Reading an antibody interface with a Paenibacillus Tyr recombinase domain

The target, a Tyr recombinase domain-containing protein from Paenibacillus (possibly just one domain of it): MSRITKDELVLFISDLEKYEDIALLLCTFLGITREELSTLTVNSVLKDDLFLYDRDKTRVFNYNDTSEHQLLRSLLARMNEEEIRNISRNMDERFVRLGELINMKNMTFDYIRASGKEAGTF

The starting antibody Fv, with heavy and light chains: VH: QVQLKESGPGLVAPSQSLSITCTVSGFSLSSHFISWIRQPPGKGLEWLGVINPDGDTYYNSAFLSRLSISKDNSKSQVFLKMNSLQTDDTAIYYCVRLKGMELDVWGAGTTVTVSS VL: DVLMTQTPLSLPVSLGDQASISCRSSQSVLWFGYVNQLEWYLQKPGQSPQLLIYKASYRASGVPDRFSGSGSGTDFTLKINRVEAEDLGLYYCFQTLQYPYTFGGGTKLEIK

Predicted structure:
């Protein structure tokens, strides 16, 4: 199974209705980890940055001018607290269902993250 | 094989209600959107509304007061109800799968004539 | 609501001609500034509509290369490079950026 490209990801997420699903795929493609996703709140979302926390480590995720970064920035700015907390909720089950929408068996967090790495997003 | 089949009343008197059943096969209503579209004789396509996997509905604003879409996932059926029919509601009515923001599989349509 | 305006309403052609159909939306259909939520459908005589083009410019599976879509934002064009008899019928543009989803008024492609 070929890796999903950036252009394919952008087209796929444009077919999704729920912001939390779009954000899950974008964050994963951009190299944000499971642990960092599980700690997102509305307070993580800054104007030009995303503040990420992994236990006792923190990092600032800086948006660049690429489409995938600007999509994520715009999306997170529109999401409320519940939607942001839902980004990581039941993610493995959601990856399976999202994969079914595009006829992709075994779509997983690791698959999307590896695709992002291959595309050079991180 | 993905299929949608509409079943409606054919002829309906003005002021009465329309009920159409769409029976789907080859896919699950719990994971797909179904849209309703109509085409009056000699006229264009008109989007009526949609029901999503969770059962949420969205309607064309022109029909909001008299249109209802519902479904039964276990029976693979989607239902269209339209009240207060007038003669200009005469049309072919389609149920259509919306997948990936595309109307990818259409039923054959069912003709409804509103006449006294 | 997003109003979709198609021109012309009727387009008479000879077989082998190039045909061009315009669709304009009353507001942008560009999702987050990157993806046009704009589709083209063909309804052949006596049939249900079928998808030709999605996201303004991508051909659906099985659609011949003679069909192409272009445009962005509010102005879109469907071109048929060399019209064949099987291309005759009603053409519709359709937006899925926001509810209610809306069709254009249609263009009839017919032999002159």
């Amino acid at each position: 199974m070929s890796r999903i490209t950036k252009d394919e990801l952008v087209l796929f997420i444009s077919d999704l209705e729920k912001y939390e699903d779009i954000a899950l795929l974008l964050c994963t493609f951009l190299g944000i980890t499971r642990e960092e996703l599980s700690t997102l709140t509305v307070n993580s979302v800054l104007k030009d940055d995303l503040f990420l926390y992994d236990r006792d480590k923190t990092r600032v995720f800086n948006y660049n001018d690429t489409s995938e970064h600007q999509l994520l920035r715009s999306l997170l700015a529109r999401m409320n607290e519940e939607e942001i907390r839902n980004i990581s909720r039941n993610m493995d089950e959601r990856f399976v269902r999202l994969g079914e929408l595009i006829n992709m068996k075994n779509m997983t967090f690791d698959y999307i993250r590896a695709s992002g790495k291959e595309a050079g997003t991180f | 094989q993905v299929q949608l089949k509409e079943s409606g009343p054919g002829l309906v008197a003005p002021s009465q209600s329309l009920s159409i059943t769409c029976t789907v096969s080859g896919f699950s209503l719990s994971s797909h959107f179904i849209s309703w579209i109509r085409q009056p004789p000699g006229k264009g396509l008109e989007w009526l509304g949609v029901i999503n996997p969770d059962g949420d509905t969205y309607y064309n604003s022109a029909f909001l007061s008299r249109l209802s879409i519902s479904k039964d996932n276990s029976k693979s059926q989607v239902f269209l109800k339209m009240n207060s029919l007038q003669t200009d509601d005469t049309a072919i009515y389609y149920c259509v799968r919306l997948k990936g923001m595309e109307l990818d599989v259409w039923g054959a349509g069912t003709t409804v004539t509103v006449s006294s | 609501d997003v109003l979709m305006t198609q021109t012309p309403l009727s387009l008479p052609v000879s077989l082998g001609d190039q045909a061009s159909i315009s669709c304009r939306s009353s507001q942008s259909v560009l999702w987050f500034g990157y993806v046009n939520q704009l589709e083209w459908y063909l309804q052949k005589p006596g049939q249900s509509p079928q998808l030709l083009i999605y996201k303004a410019s991508y051909r659906a599976s099985g659609v011949p290369d003679r069909f192409s879509g272009s445009g962005s934002g509010t102005d879109f064009t469907l071109k048929i490079n060399r019209v064949e008899a099987e291309d005759l019928g009603l053409y519709y543009c359709f937006q899925t950026l926001q509810y209610p989803y809306t069709f254009g008024g249609g263009t009839k492609l017919e032999i002159k």

The site has two characters. Light W31, F32 and Y34 cover a largely hydrophobic, helical patch around target L71. Nearby lies a polar stretch, where light Q37 hydrogen-bonds to the backbone of target S14, heavy M101 and light K55 meet target D15, heavy F33 rests on target E17, and heavy D54 pairs with target K18.

Numbering is sequential along each chain and follows no antibody scheme. All structures and binding outcomes here are computed, with no experiment behind them. Each trial makes its swaps in the template, the best design so far.

Q: In trial 1, does heavy M101→L favour binding or disfavour it?

A: It is predicted to disfavour it strongly. Methionine in CDR-H3 lies against target D15, whereas the leucine variant has no reliable pose. A branched side chain may fit less easily in these particular surroundings, but the contacts do not settle the cause.

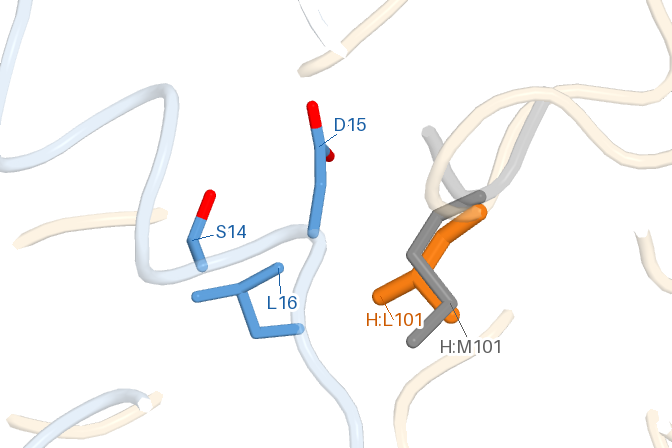
Heavy M101→L overlaid on the template's pose near target S14, D15 and L16, with the old side chain gray, the new one orange and target residues blue. The close-ups each come from a single predicted structure, whose polar contacts are dashed; some don't hold up in repeat predictions, and the text doesn't count them.

Q: If light F32→Q is made in trial 2, does binding suffer?

A: Yes, predicted binding suffers badly. This CDR-L1 ring touches target Y19, L71, S74, L75 and R78, and with glutamine the antibody cannot be placed confidently. A polar amide is probably a poor substitute for a broad hydrophobic face.

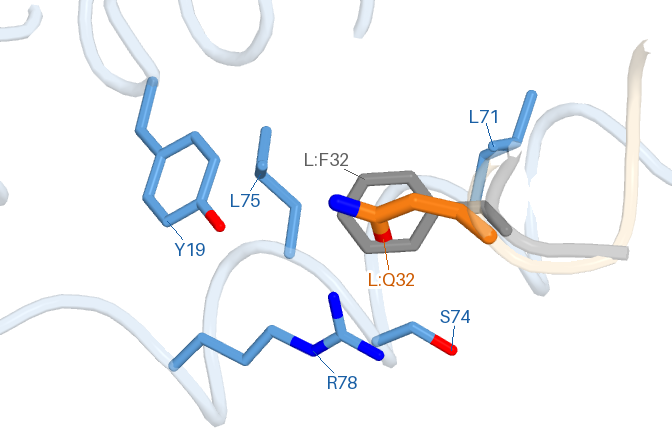
Light F32→Q overlaid on the template's pose beside target Y19, L71, S74, L75 and R78.

Q: For trial 3, does heavy G100→D improve, impair or maintain binding?

A: It is expected to impair it severely. The CDR-H3 glycine only grazes target D15, and the variant has no dependable pose. Aspartate plausibly crowds the spot and brings two negative charges together.

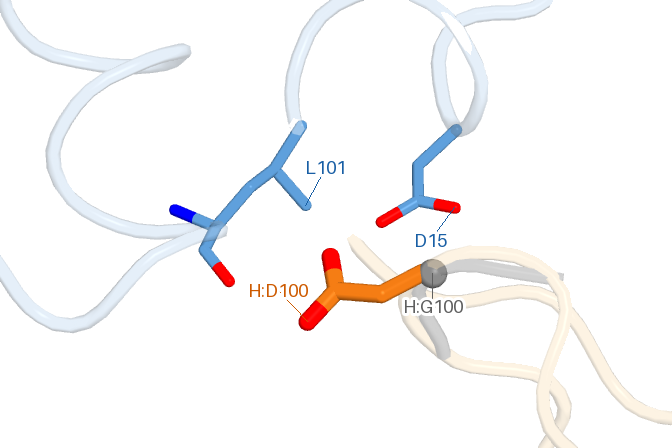
Heavy G100→D overlaid on the template's pose near target D15 and L101.

Q: In trial 4, does light Y34→L tighten or loosen the modelled complex?

A: It tightens the modelled complex, and the swap joins the template. Leucine keeps the tyrosine's contacts from CDR-L1 to target S67 and L71 and adds target V10. A compact aliphatic side chain seems to nest better among these helical residues.

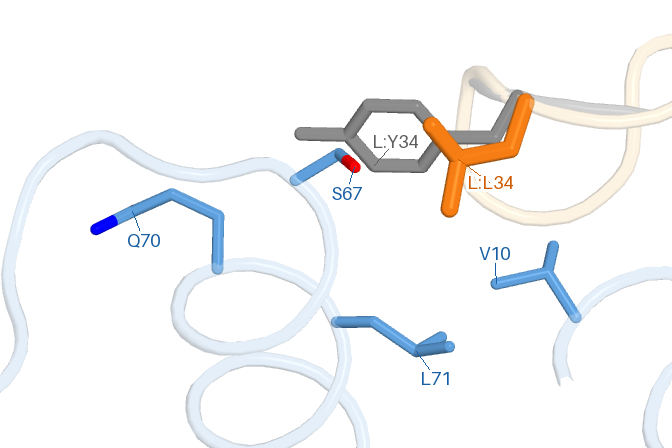
Light Y34→L beside target V10, S67, Q70 and L71.

Q: True or false: trial 5's light W31→R variant binds less tightly than the template.

A: True, it is predicted to bind far less tightly. Tryptophan in CDR-L1 covers target I13, S14, I22 and L71, while arginine instead hydrogen-bonds to the backbone of target S14 and L16. Neighbouring light F32 gains target I22 but loses target S74, L75 and R78. The new bonds apparently cannot repay the lost packing.

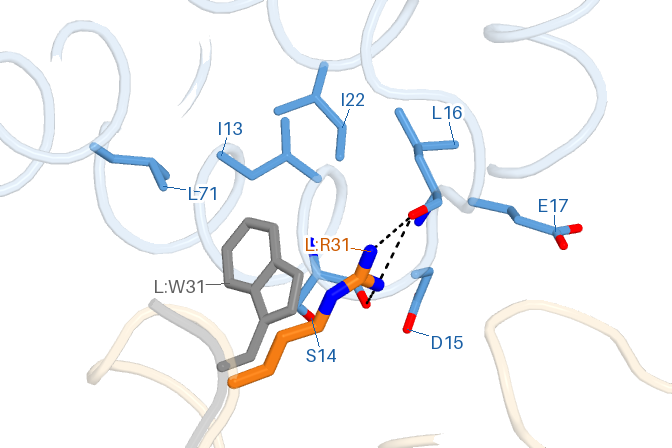
Light W31→R beside target I13 through E17, I22 and L71.

Q: In trial 6, do light F32→Q and light V35→S favour binding or disfavour it?

A: They heavily disfavour it in the prediction. In CDR-L1, the phenylalanine contacts target L71, S74, L75 and R78, and the valine target L11 and S14. With both made polar, no trustworthy pose emerges. The glutamine is damaging even alone, so the serine's effect is unknown.

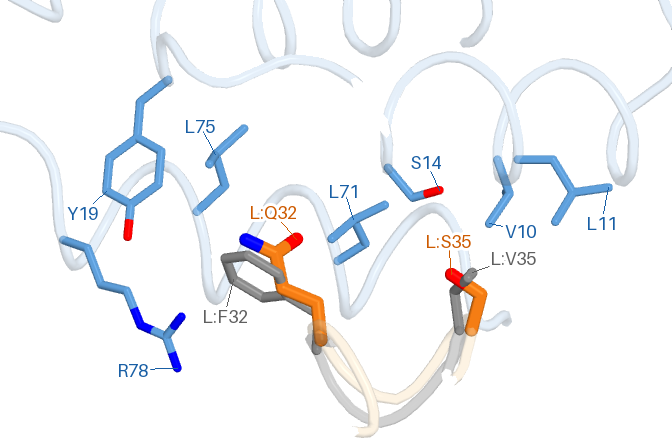
Light F32→Q and V35→S overlaid on the template's pose near target V10, L11, S14, Y19, L71, L75 and R78.

Q: If trial 7 makes heavy F33→Y and heavy D54→G, does binding suffer?

A: Yes, computed binding suffers greatly. The template sets its CDR-H1 phenylalanine against target E17 and its CDR-H2 aspartate in a salt bridge with target K18, while the variant's placement is uncertain. Removing that charge pair is a plausible cause, but this trial cannot separate the swaps.

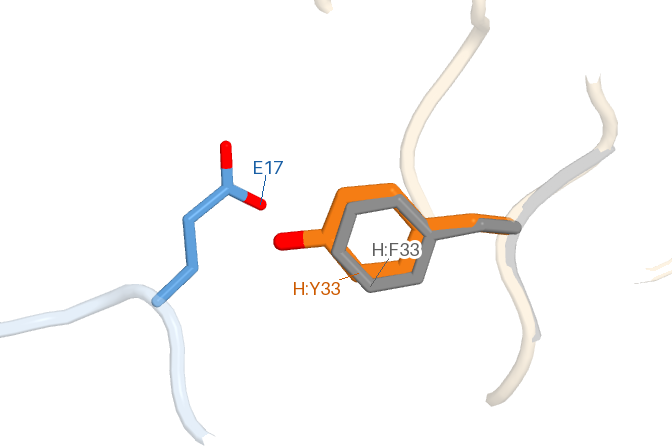
Heavy F33→Y overlaid on the template's pose beside target E17.

Q: For trial 8, does light W31→T improve, impair or maintain binding?

A: The prediction is a large impairment, with no reliable pose. Threonine is probably too small to span target I13, S14, I22 and L71 as the tryptophan's double ring does.

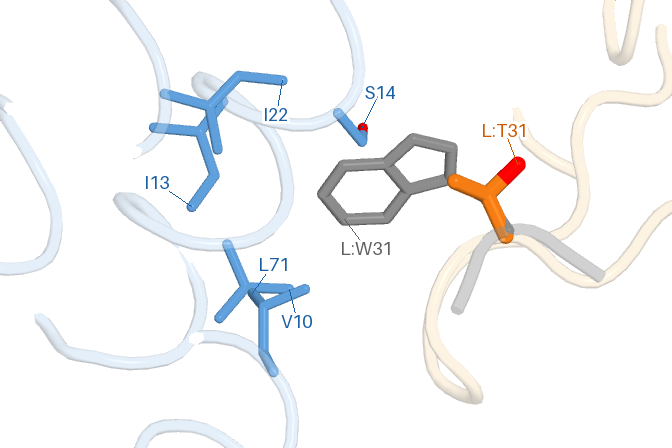
Light W31→T overlaid on the template's pose near target V10, I13, S14, I22 and L71.

Q: In trial 9, does light L34→P tighten or loosen the modelled complex?

A: It loosens the modelled complex sharply. Leucine nestles against target V10, S67 and L71, but the proline variant finds no convincing position. Proline has less reach and restricts the backbone, so it may distort CDR-L1.

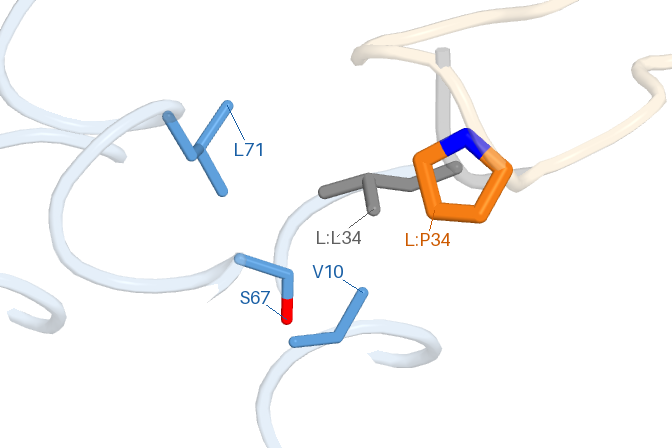
Light L34→P overlaid on the template's pose beside target V10, S67 and L71.

Q: True or false: trial 10's variant, heavy F33→Y with heavy M101→L, binds less tightly than the template.

A: False; it is predicted to bind far more tightly, and both swaps are carried forward. Tyrosine keeps the ring contact with target E17 and adds a hydrogen bond, as suits a hydroxyl near a carboxylate. Leucine stays against target D15, though this model lacks the methionine's backbone hydrogen bond to it, and light L34 slips off target V10.

The leucine fares badly alone, as does the tyrosine alongside heavy D54→G. The benefit therefore seems to depend on context, and neither swap earns sole credit.

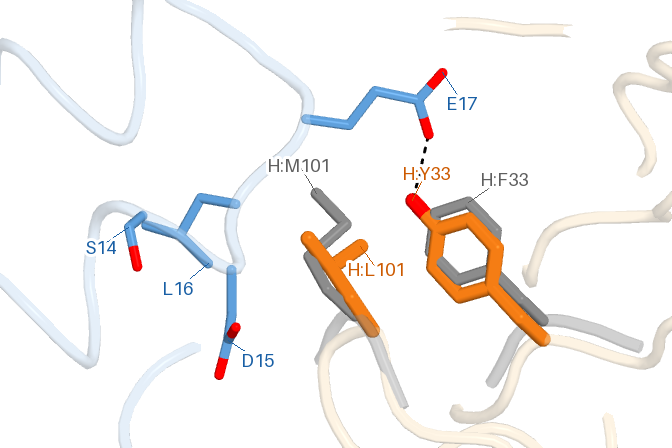
Heavy M101→L and F33→Y beside target S14, D15, L16 and E17.

Q: In trial 11, does light V29→I favour binding or disfavour it?

A: Neither, the prediction suggests, so the template stands. Neither side chain at this CDR-L1 position makes lasting contact with the target, which may be why the extra carbon matters little.

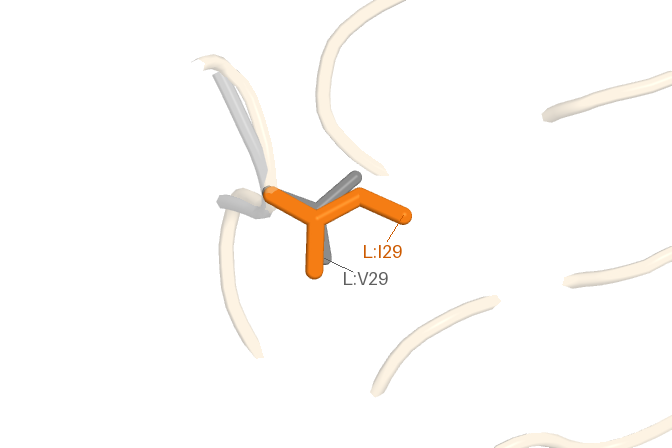
Light V29→I, with no target residue close enough to draw.

Q: If heavy D104→T is made in trial 12, does binding suffer?

A: No, predicted binding improves, and the swap enters the template. Neither residue at this CDR-H3 position steadily touches the target. Elsewhere, heavy H32 and K99 gain hydrogen bonds to the backbones of target E100 and D15, respectively, and heavy Y33 reaches target L101. The effect looks indirect, perhaps because removing a charge lets the loops settle differently.

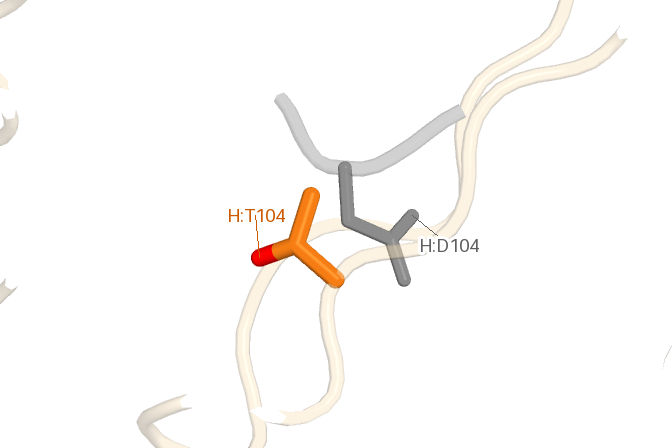
Heavy D104→T, with no target residue near enough to show.

Q: For trial 13, does light Y99→R improve, impair or maintain binding?

A: It is expected to maintain it, and the template keeps tyrosine. In CDR-L3, a salt bridge to target E17 replaces the ring's packing and hydrogen bond there. Light Y101 gains a hydrogen bond to the same glutamate, while heavy K99 loses its bond to the target D15 backbone. These exchanges appear to cancel.

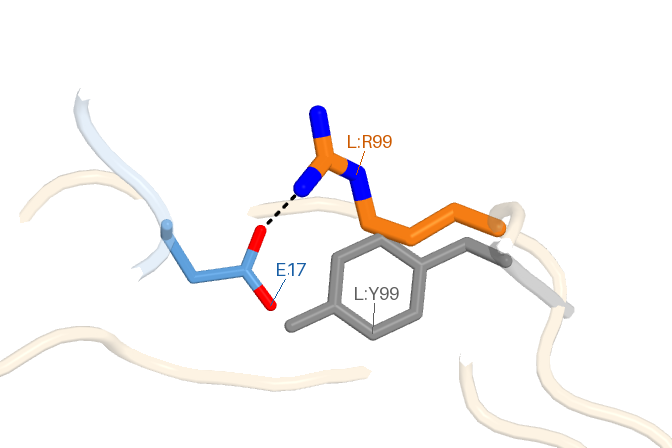
Light Y99→R beside target E17.

Q: In trial 14, do heavy L103→S and light Y101→M tighten or loosen the modelled complex?

A: Neither; modelled binding is about the same, and the pair is not kept. In CDR-H3, serine trades leucine's packing against target I102 for a hydrogen bond to the target L101 backbone, possibly an even exchange. In CDR-L3, methionine gives up only a glancing touch on target E17. Light W31 also loses target I22.

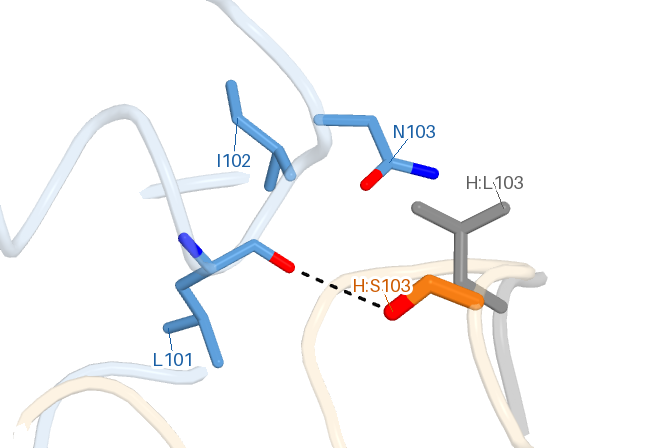
Heavy L103→S beside target L101, I102 and N103.

Q: True or false: trial 15's heavy S30→N variant binds less tightly than the template.

A: False; predicted binding is roughly equal, and serine stays. Both small polar residues merely brush target R97, suggesting that this edge of CDR-H1 contributes little.

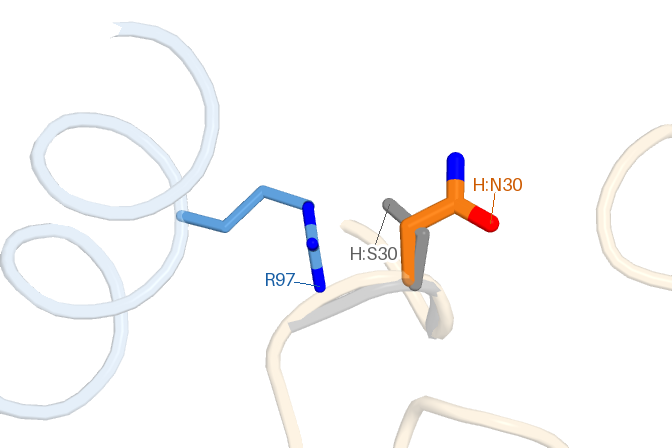
Heavy S30→N near target R97.

Q: In trial 16, do heavy N52→Y and light Y99→N favour binding or disfavour it?

A: Neither, as computed, and the template is unchanged. Where the CDR-H2 asparagine skims target E17, tyrosine lies against target E17 and K18. The light swap, however, surrenders packing and a hydrogen bond to target E17.

Elsewhere, light Y101 gains a hydrogen bond to that glutamate and heavy Y33 one to its backbone. Heavy D56 forms a salt bridge with target K18, and heavy K99 releases the target D15 backbone. Contacts seem to be redistributed without net benefit.

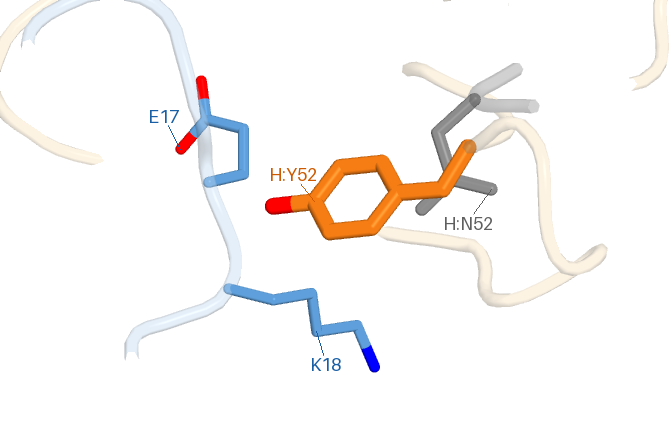
Heavy N52→Y beside target E17 and K18.

Q: If light W31→Y is made in trial 17, does binding suffer?

A: Yes, predicted binding suffers, so tryptophan remains. Tyrosine holds target I13 and S14 but loses target I22 and L71, while light Q37 gains packing against target S14. The setback is milder than with arginine or threonine, suggesting that a smaller aromatic ring does part of the job.

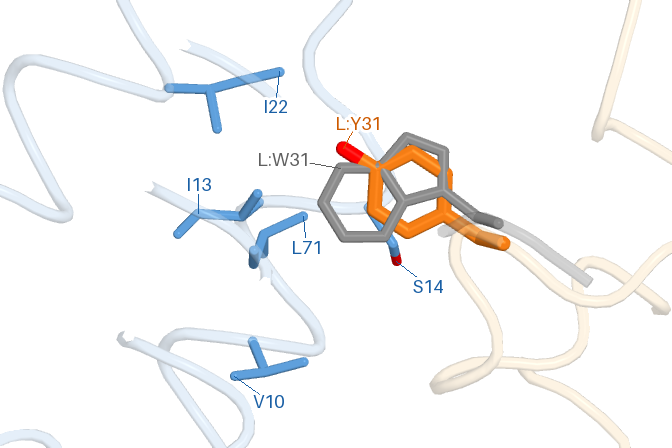
Light W31→Y beside target V10, I13, S14, I22 and L71.

The best design comes from trial 12 and carries light Y34→L with heavy F33→Y, M101→L and D104→T. It is predicted to bind far better than the start, with a confidently modelled interface.

Its sequence: VH: QVQLKESGPGLVAPSQSLSITCTVSGFSLSSHYISWIRQPPGKGLEWLGVINPDGDTYYNSAFLSRLSISKDNSKSQVFLKMNSLQTDDTAIYYCVRLKGLELTVWGAGTTVTVSS VL: DVLMTQTPLSLPVSLGDQASISCRSSQSVLWFGLVNQLEWYLQKPGQSPQLLIYKASYRASGVPDRFSGSGSGTDFTLKINRVEAEDLGLYYCFQTLQYPYTFGGGTKLEIK

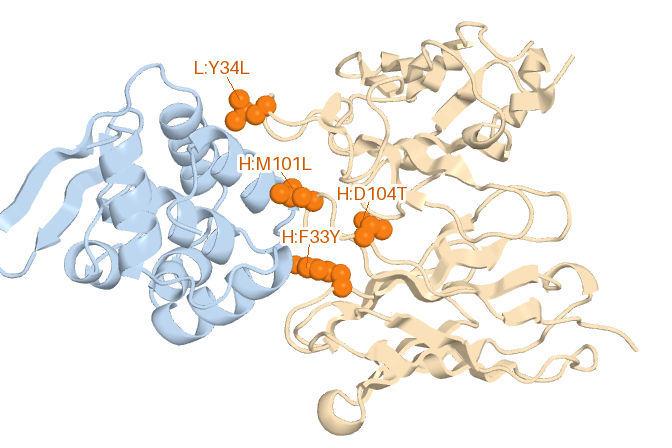
The whole final complex, with the target pale blue, the antibody pale orange and side chains that differ from the start as orange spheres.

Against this target, the predictions favour a hydrophobic CDR-L1. They prefer tryptophan at light 31 to span target I13, I22 and L71, phenylalanine at light 32 against target L71 and L75, and leucine at light 34 between target V10 and L71. Light V35 and Y58 cover target L11.

Along the polar stretch, they favour matched charges and hydrogen bonds. Light Q37 meets target S14, light K55 pairs with target D15, heavy K99 with target E17, and heavy D54 with target K18. Tyrosine at heavy 33 and leucine at heavy 101 are favoured together. In the final model that ring lies against target E17 and L101, without its earlier hydrogen bond, and the leucine reaches target L11, F12 and I102. The backbones of heavy G100 and L101 both bond to target D15.

The predictions tolerate the swaps tried at light 29, light 99 and heavy 30, and prefer threonine to aspartate at heavy 104. They disfavour smaller or polar replacements for the rings at light 31 and 32, proline at light 34, and aspartate at heavy 100, next to the target's own D15.